Q: The target is a HAD superfamily hydrolase from Mycoplasmatota: MNKNYIFSDVDGTIYGPKFEFTKQTQNFFINKKSEMNFEIIITTGNPFMSRIKNLAEQLQVKYIISSNGALFNDLVNDKEYILSYFNKQNQQNVLDIAKKHNLQVNFWNNKEYFCFNFIENNYFVFNYALLDHSEVKFTNKTHNNILKMELYGHRNDLANAFLELQKNEEFIISFSKDTHIEITTKPISKGYTLEYVCKNIFQENIENVMAVGDSENDISMLSLVGYSYAMANSNKYVKIFAKYHTSAFDQEGVVMAIKDFLYRKSQK

The starting nanobody, numbered sequentially along its chain, is: QVQLQESGGGLVQAGGSLRLSCVASGRIFSFFSNVWFRQAPGKERKFVAAIVFDVPLYAESVKGRFTISRDNAKNTVHLQMNSLKPEDTAVYYCHSKFGAIGLNYWGKGTQVTVSS

Modelled complex:
């Protein structure tokens, strides 16, 4: 009997800005996987570092797609897949544009978290990646195997930088909640890596799997899978790309979506 | 599905004005960057003006002469073009981009011809 695979976003889906979920959600993820024959794949824009590693441990999740799909970790077999990264020229292009517009850049490889041009009022953004801010490496240069880059600063500066960054056709660029710019390199998206993992790791058809999310970077996976769910806290544009809708992150929405998915699968 | 339709092009004498409109049909117009490009015959497309994060941005060649604006109630982006020059002659394209996955929406273009 084939296992049911569920690709779940984290921020705005499993938890909100407090990084908290209920004991009921935790118990569901830990205790119901075997009974209901499902597996969760964390699928996040954040790096696989102390915050996300801690979450995976708390929920006993063994598969993680991180950095918007640039990295996949299979903890069952102790394997790590780097699916895309910035070459040094592309990194320098981003750093030069950021310097020109007085923007902070947070960027990382599979092991190290870097910050260029630190802006004091952006200090709290490190919490999405790290439990301990002493892990941040402040830098003025490019580094090996960079998976994703994020730009922070004033809205006008971000708008100008966006137009310059758009000139590089290798970049996949988005705005996240009107607060910052996120960049990965083609062909990387959550959906691209979901499809890669289904085909090459799980030997599963994307028509049979579930995805759930709340934001723009989830659309690539929501538009691909047979069972797609948008959180109630999503904006209307994200909801268009999902077949089904569930309650908000603070109303057990991800658990409700998983139960609905498993019910629908049982009717086939 | 989103579709973009440009209008307002035509023939005008140098020094004159035109107002281009880009109307989006479908369910989505907010959260897109809204950009005007132009393409002269045999040349590559060039940036003209954009609204990004509600910030209007302009190419240096049109700054002070062109004004971009957006009417979200009508799902319409406007490009007011004043003090037109023969070098402004081109097909003008409306472009909207949604998200990191490369959902791009292009209009079919509208011809602007500026005679000397």
């Amino acid at each position: 009997m084939n296992k049911n695979y569920i690709f779940s976003d984290v921020d705005g889906t499993i938890y909100g800005p407090k990084f908290e979920f209920t004991k009921q959600t935790q118990n569901f993820f830990i205790n119901k996987k075997s009974e209901m024959n499902f597996e969760i794949i964390i699928t996040t824009g954040n790096p696989f570092m102390s915050r996300i590693k801690n979450l995976a441990e708390q929920l006993q999740v063994k598969y993680i797609i991180s950095s918007n799909g640039a990295l996949f970790n299979d903890l069952v077999n102790d394997k790590e897949y780097i699916l895309s990264y910035f070459n040094k020229q592309n990194q320098q292009n981003v750093l030069d544009i950021a310097k020109k517009h007085n923007l902070q850049v947070n960027f990382w490889n599979n092991k190290e978290y870097f910050c260029f041009n630190f802006i004091e009022n952006n200090y709290f953004v490190f919490n999405y990646a790290l439990l301990d801010h002493s892990e941040v490496k402040f830098t003025n240069k490019t580094h090996n195997n960079i998976l994703k880059m994020e730009l922070y600063g004033h809205r006008n500066d971000l708008a100008n930088a966006f137009l310059e960054l758009q000139k590089n056709e290798e970049f996949i660029i988005s705005f996240s909640k009107d607060t910052h710019i996120e960049i990965t390199t083609k062909p990387i998206s959550k959906g691209y890596t979901l499809e890669y993992v289904c085909k090459n790791i799980f030997q599963e058809n994307i028509e049979n799997v579930m995805a759930v999310g709340d934001s723009e970077n989830d659309i690539s996976m929501l538009s691909l899978v047979g069972y797609s769910y948008a959180m109630a806290n999503s904006n209307k544009y994200v909801k268009i790309f999902a077949k089904y809708h569930t309650s908000a992150f603070d109303q057990e929405g991800v658990v409700m979506a998983i139960k609905d998915f498993l019910y629908r699968k049982s009717q086939k | 599905q989103v579709q973009l339709q440009e209008s307002g092009g035509g023939l005008v004498q140098a020094g004159g004005s035109l107002r281009l409109s880009c109307v989006a049909s479908g369910r989505i117009f907010s959260f897109f960057s809204n950009v005007w490009f132009r393409q002269a015959p045999g040349k590559e497309r060039k940036f003209v003006a954009a609204i990004v994060f509600d910030v209007p941005l302009y190419a240096e060649s049109v700054k002070g002469r062109f004004t971009i604006s957006r009417d979200n109630a009508k799902n319409t982006v406007h490009l007011q073009m004043n003090s037109l020059k023969p070098e402004d002659t081109a097909v003008y394209y409306c472009h909207s981009k949604f998200g990191a996955i490369g959902l791009n929406y292009w209009g079919k273009g509208t011809q602007v011809t500026v005679s000397s």

A: All structures and binding outcomes here are predictions, with no experimental measurements behind them.

Q: Is F to G at position 53, in the binder's CDR2, expected to enhance or reduce affinity?

A: It is expected to do neither, so the starting design stays. F53 lies against the target's R155, L158, F175 and D178, with a backbone hydrogen bond to R155. Glycine only grazes F175 and D178, and the contacts don't explain why that loss costs nothing.

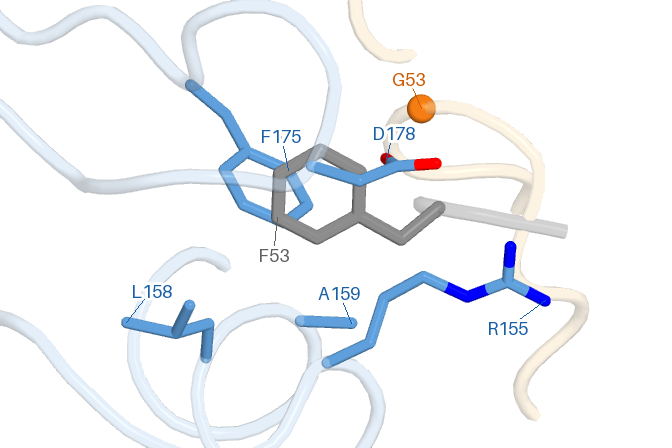
F to G at binder position 53 near target R155, L158 and F175, with the old side chain gray, the new one orange and target residues blue. Only one of the repeated predictions is pictured each time, with dashes for its possible hydrogen bonds; the text counts only contacts that most of the models share.

Q: Does F to E at position 98, in CDR3, weaken predicted binding?

A: No, it strengthens it, and this mutant becomes the best design so far. F98 touches the target's I219, Y237 and F241. Glutamate keeps only Y237 but hydrogen-bonds to it, which a phenyl ring cannot do. The binder's S30 also gains a hydrogen bond to target E216, while its F32 and F53 reach target S174 and F162, respectively. The benefit may come from this wider resettling as well as the new bond.

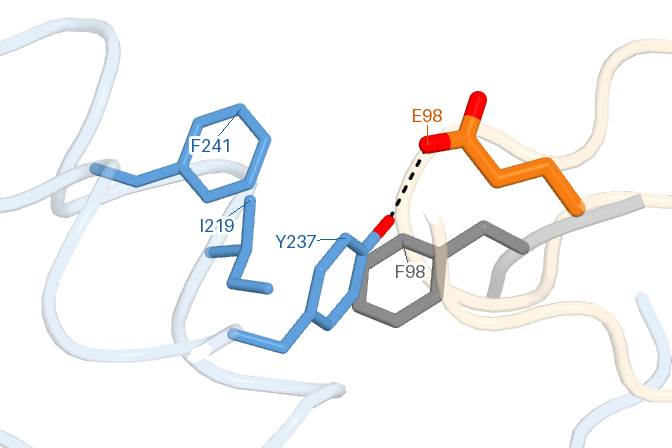
F to E at binder position 98, with target I219, Y237 and F241.

Q: Is the mutant with F to Y at position 53 and L to F at position 57 predicted to be better, worse or tied?

A: Far worse. Beforehand, F53 nestles among the target's R155, L158, A159, F162, F175 and I181, and L57, also in CDR2, rests on target A159, N160 and L163. The mutant has no reliable modelled pose. A hydroxyl in a mostly hydrophobic pocket or a bulkier ring against the helix could be responsible.

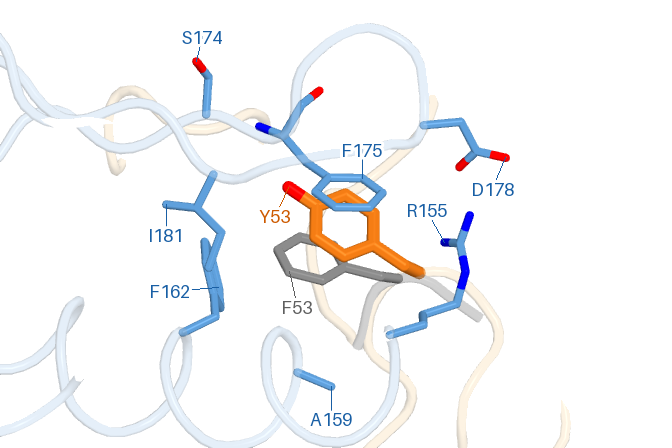
F to Y at binder position 53, laid onto the earlier pose, with target R155, F162, F175 and I181.

Q: Should S to V at position 33, with F to V at position 53, count as a predicted gain in binding?

A: No, it is a large loss. S33, in CDR1, sits against the target's F162, and F53 occupies the neighbouring pocket. With both valines, the binder cannot be placed with confidence. Their branched side chains may fit poorly, but neither can be blamed individually.

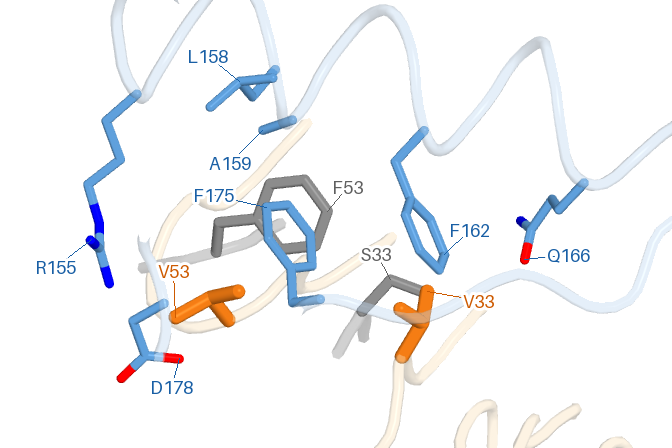
S to V at binder position 33 and F to V at position 53, with target R155, F162, Q166 and F175.

Q: Does the mutant with I to P at position 28 and G to N at position 102 lose predicted affinity?

A: No, it gains affinity, and both mutations carry forward. In CDR1, proline keeps isoleucine's contact with the target's I240. In CDR3, glycine has no steady partner, while asparagine just brushes target K186. Such small changes explain little, though both replacements restrict backbone freedom and might steady the loops.

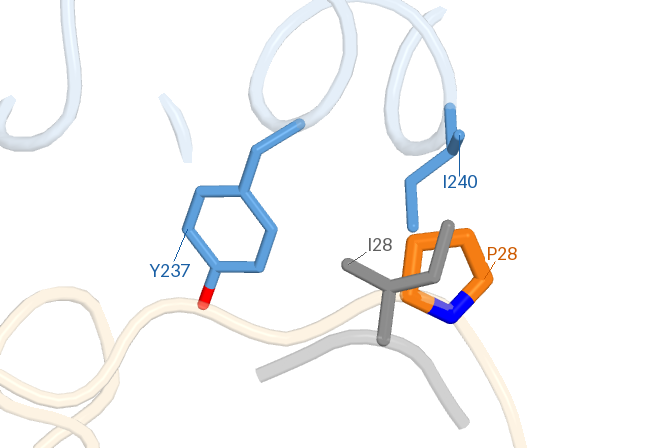
I to P at binder position 28, with target Y237 and I240.

Q: Is V to Y at position 52, in CDR2, expected to raise or lower affinity?

A: It is expected to lower it, so valine stays. V52 contacts the target's A159 and F162. Tyrosine keeps both, adds L163 and hydrogen-bonds to Q166. Extra contacts are no guarantee of improvement: the large ring may be awkward to accommodate against this helix.

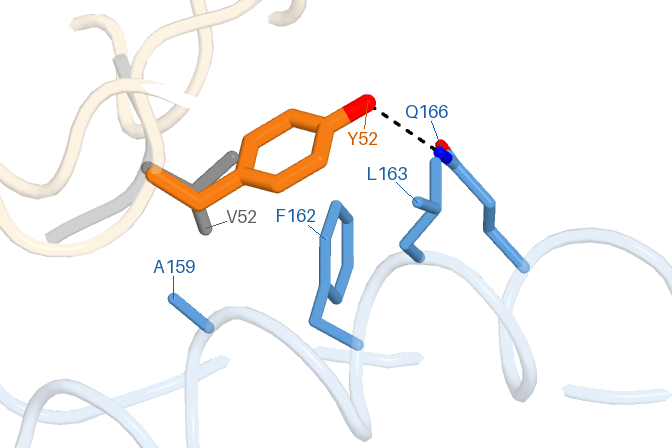
V to Y at binder position 52, with target A159, F162, L163 and Q166.

Q: Does F to Y at position 53, with D to G at position 54, weaken modelled binding?

A: Yes, greatly. In the best design so far, F53 touches only the target's F175, and its CDR2 neighbour D54 forms a salt bridge with target R155. The mutant yields no trustworthy pose. Both mutants containing Y53 fare badly, which casts suspicion on tyrosine, but losing the charge pair could also explain this one.

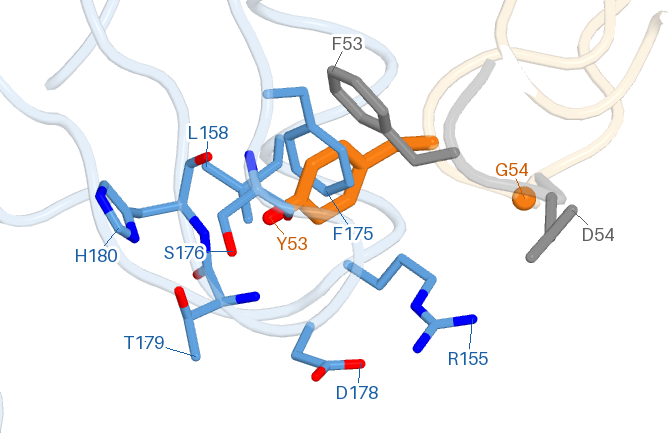
F to Y at binder position 53 and D to G at position 54, laid onto the earlier pose, with target R155, F175 and D178.

Q: Is F to A at position 53 predicted to be better, worse or tied?

A: Tied, so phenylalanine is retained. Alanine preserves the contact with the target's F175 and adds a backbone hydrogen bond to R155. The ring does little in this design's pose, which may be why it is dispensable here.

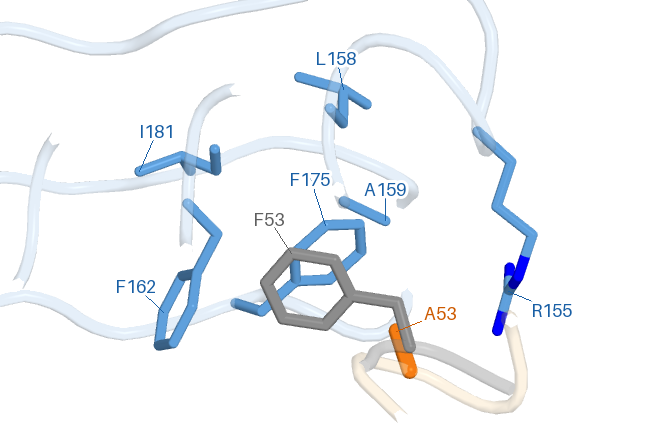
F to A at binder position 53, with target R155, F162 and F175.

Q: Does F to H at position 31, with K to Y at position 97, count as a predicted gain in binding?

A: Yes, and both are kept. In CDR1, F31 has no consistent partner, whereas histidine meets the target's Y237. In CDR3, K97 only skims target F162 and Q166, whereas tyrosine packs against both and I173, and hydrogen-bonds to the I173 backbone. A ring tipped with a hydroxyl plausibly suits a hydrophobic patch beside a strand. The binder's CDR1 also shifts, with S33 bonding to target Q166, so the credit cannot be assigned to one mutation.

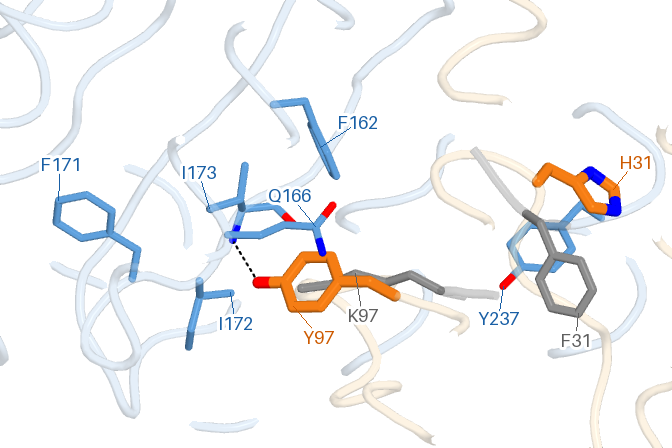
F to H at binder position 31 and K to Y at position 97, with target F162, Q166, I173 and Y237.

Q: Does G to S at position 99, in CDR3, cost any predicted affinity?

A: No, affinity rises, making this the best design so far. Glycine's backbone hydrogen bond to the backbone of target I173 gives way to serine's contact with S174. The binder's F32 moves from target E216 to F162 and S174, and its A100 reaches target Y237 as P28 and H31 leave it. Better seating of the loops may outweigh the lost bond.

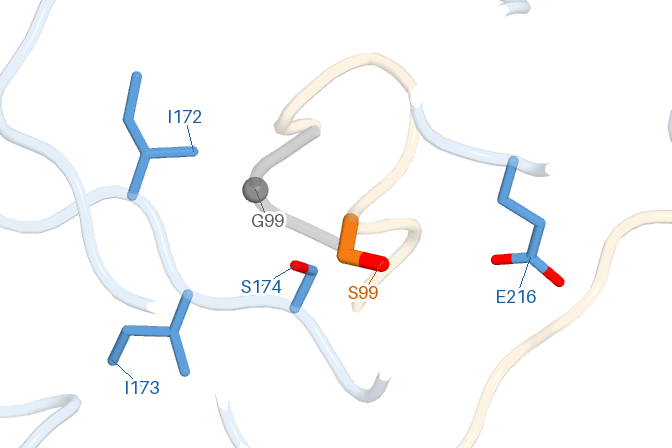
G to S at binder position 99, with target I173, S174 and E216.

Q: Is S to K at position 30, with F to A at position 53, expected to enhance or reduce affinity?

A: It is expected to reduce it sharply. Lysine keeps CDR1's contact with the target's Y237 but loses serine's hydrogen bond to E216, and forms no salt bridge despite its charge. F53 is by now back in its full pocket, of which alanine retains only target F175 and the backbone bond to R155. The binder's F32 also loses target S174. Both mutations may contribute.

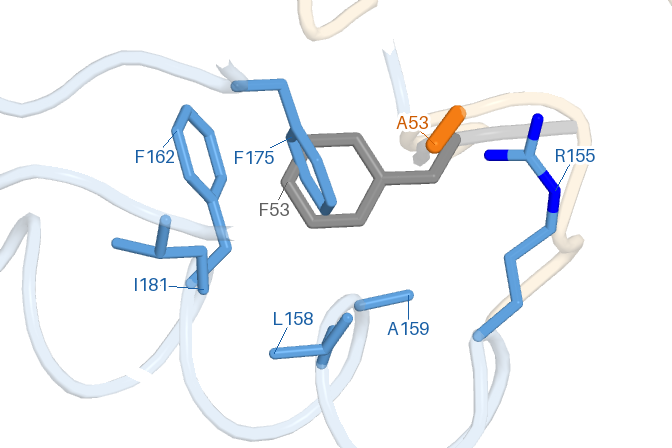
F to A at binder position 53, with target R155, L158, F162, F175 and I181.

Q: Does S to T at position 33 weaken predicted binding?

A: Yes, so serine stays. Both residues touch the target's F162, but with threonine the binder's F32 loses target F162, S174 and F175. The extra methyl group seems to displace CDR1, and the binder's H31 gaining target E216 and Y237 does not compensate.

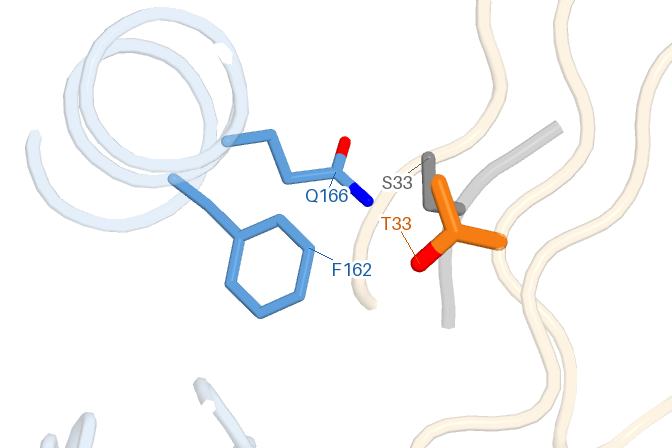
S to T at binder position 33, with target F162 and Q166.

Q: On the current design, is F to A at position 53 alone predicted to be better, worse or tied?

A: Worse. The backbone bond to target R155 and the F175 contact survive, but packing against R155, L158, A159, F162 and I181 goes, and the binder's F32 leaves target S174. Given the earlier ties, the ring's value apparently depends on how the surrounding loops seat it. The drop is smaller than with K30 included, suggesting that lysine carries its own cost.

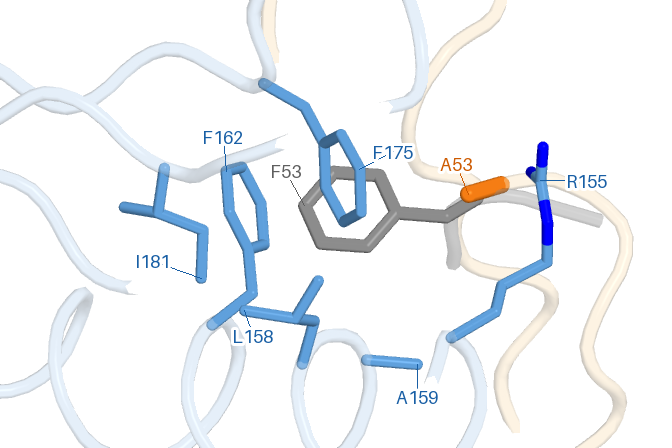
F to A at binder position 53, with target L158, A159, F162, F175 and I181.

Q: Is S to D at position 33, with I to H at position 101, a predicted gain in binding?

A: No, it is a large loss. Aspartate still touches the target's F162, placing a charge beside a hydrophobic ring. In CDR3, histidine trades isoleucine's faint contact with target I219 for F241. The binder's H31 gains target Y237, but its F32 loses the same partners as with T33. That echo implicates position 33, though histidine may share the blame.

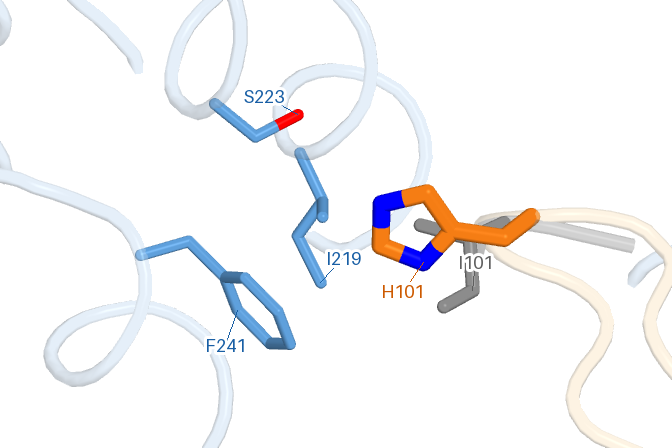
I to H at binder position 101, with target I219, S223 and F241.

Q: Which design is best overall?

A: The one completed by G to S at position 99, which also carries P28, H31, Y97, E98 and N102. It has a confidently modelled interface and is predicted to bind far better than the start: QVQLQESGGGLVQAGGSLRLSCVASGRPFSHFSNVWFRQAPGKERKFVAAIVFDVPLYAESVKGRFTISRDNAKNTVHLQMNSLKPEDTAVYYCHSYESAINLNYWGKGTQVTVSS

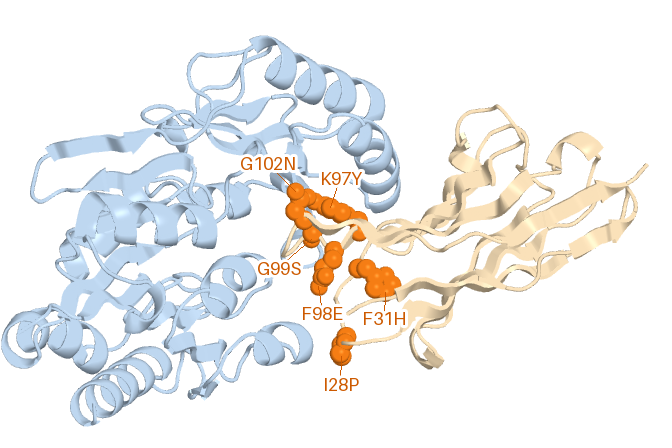
The final complex, with the target pale blue, the binder pale orange and side chains that differ from the start as orange spheres.

Q: What does this target want from a binder?

A: The predictions favor hydrophobic coverage around the target's F162, L163 and F175. On the binder, that means phenylalanines at positions 32 and 53, a compact valine at 52, and F47, A50, V55 and L57 along the target helix. They also favor well-placed hydrogen bonds: binder S30 to target E216, E98 to target Y237, and Y97 to the target's I173 backbone. Small serines suit binder positions 33 and 99.

They disfavor tyrosine at 52, threonine at 33 and trimming F53 once it is well seated. Valine or aspartate at 33, lysine at 30 and tyrosine or valine at 53 also look risky, though each appears only alongside another mutation.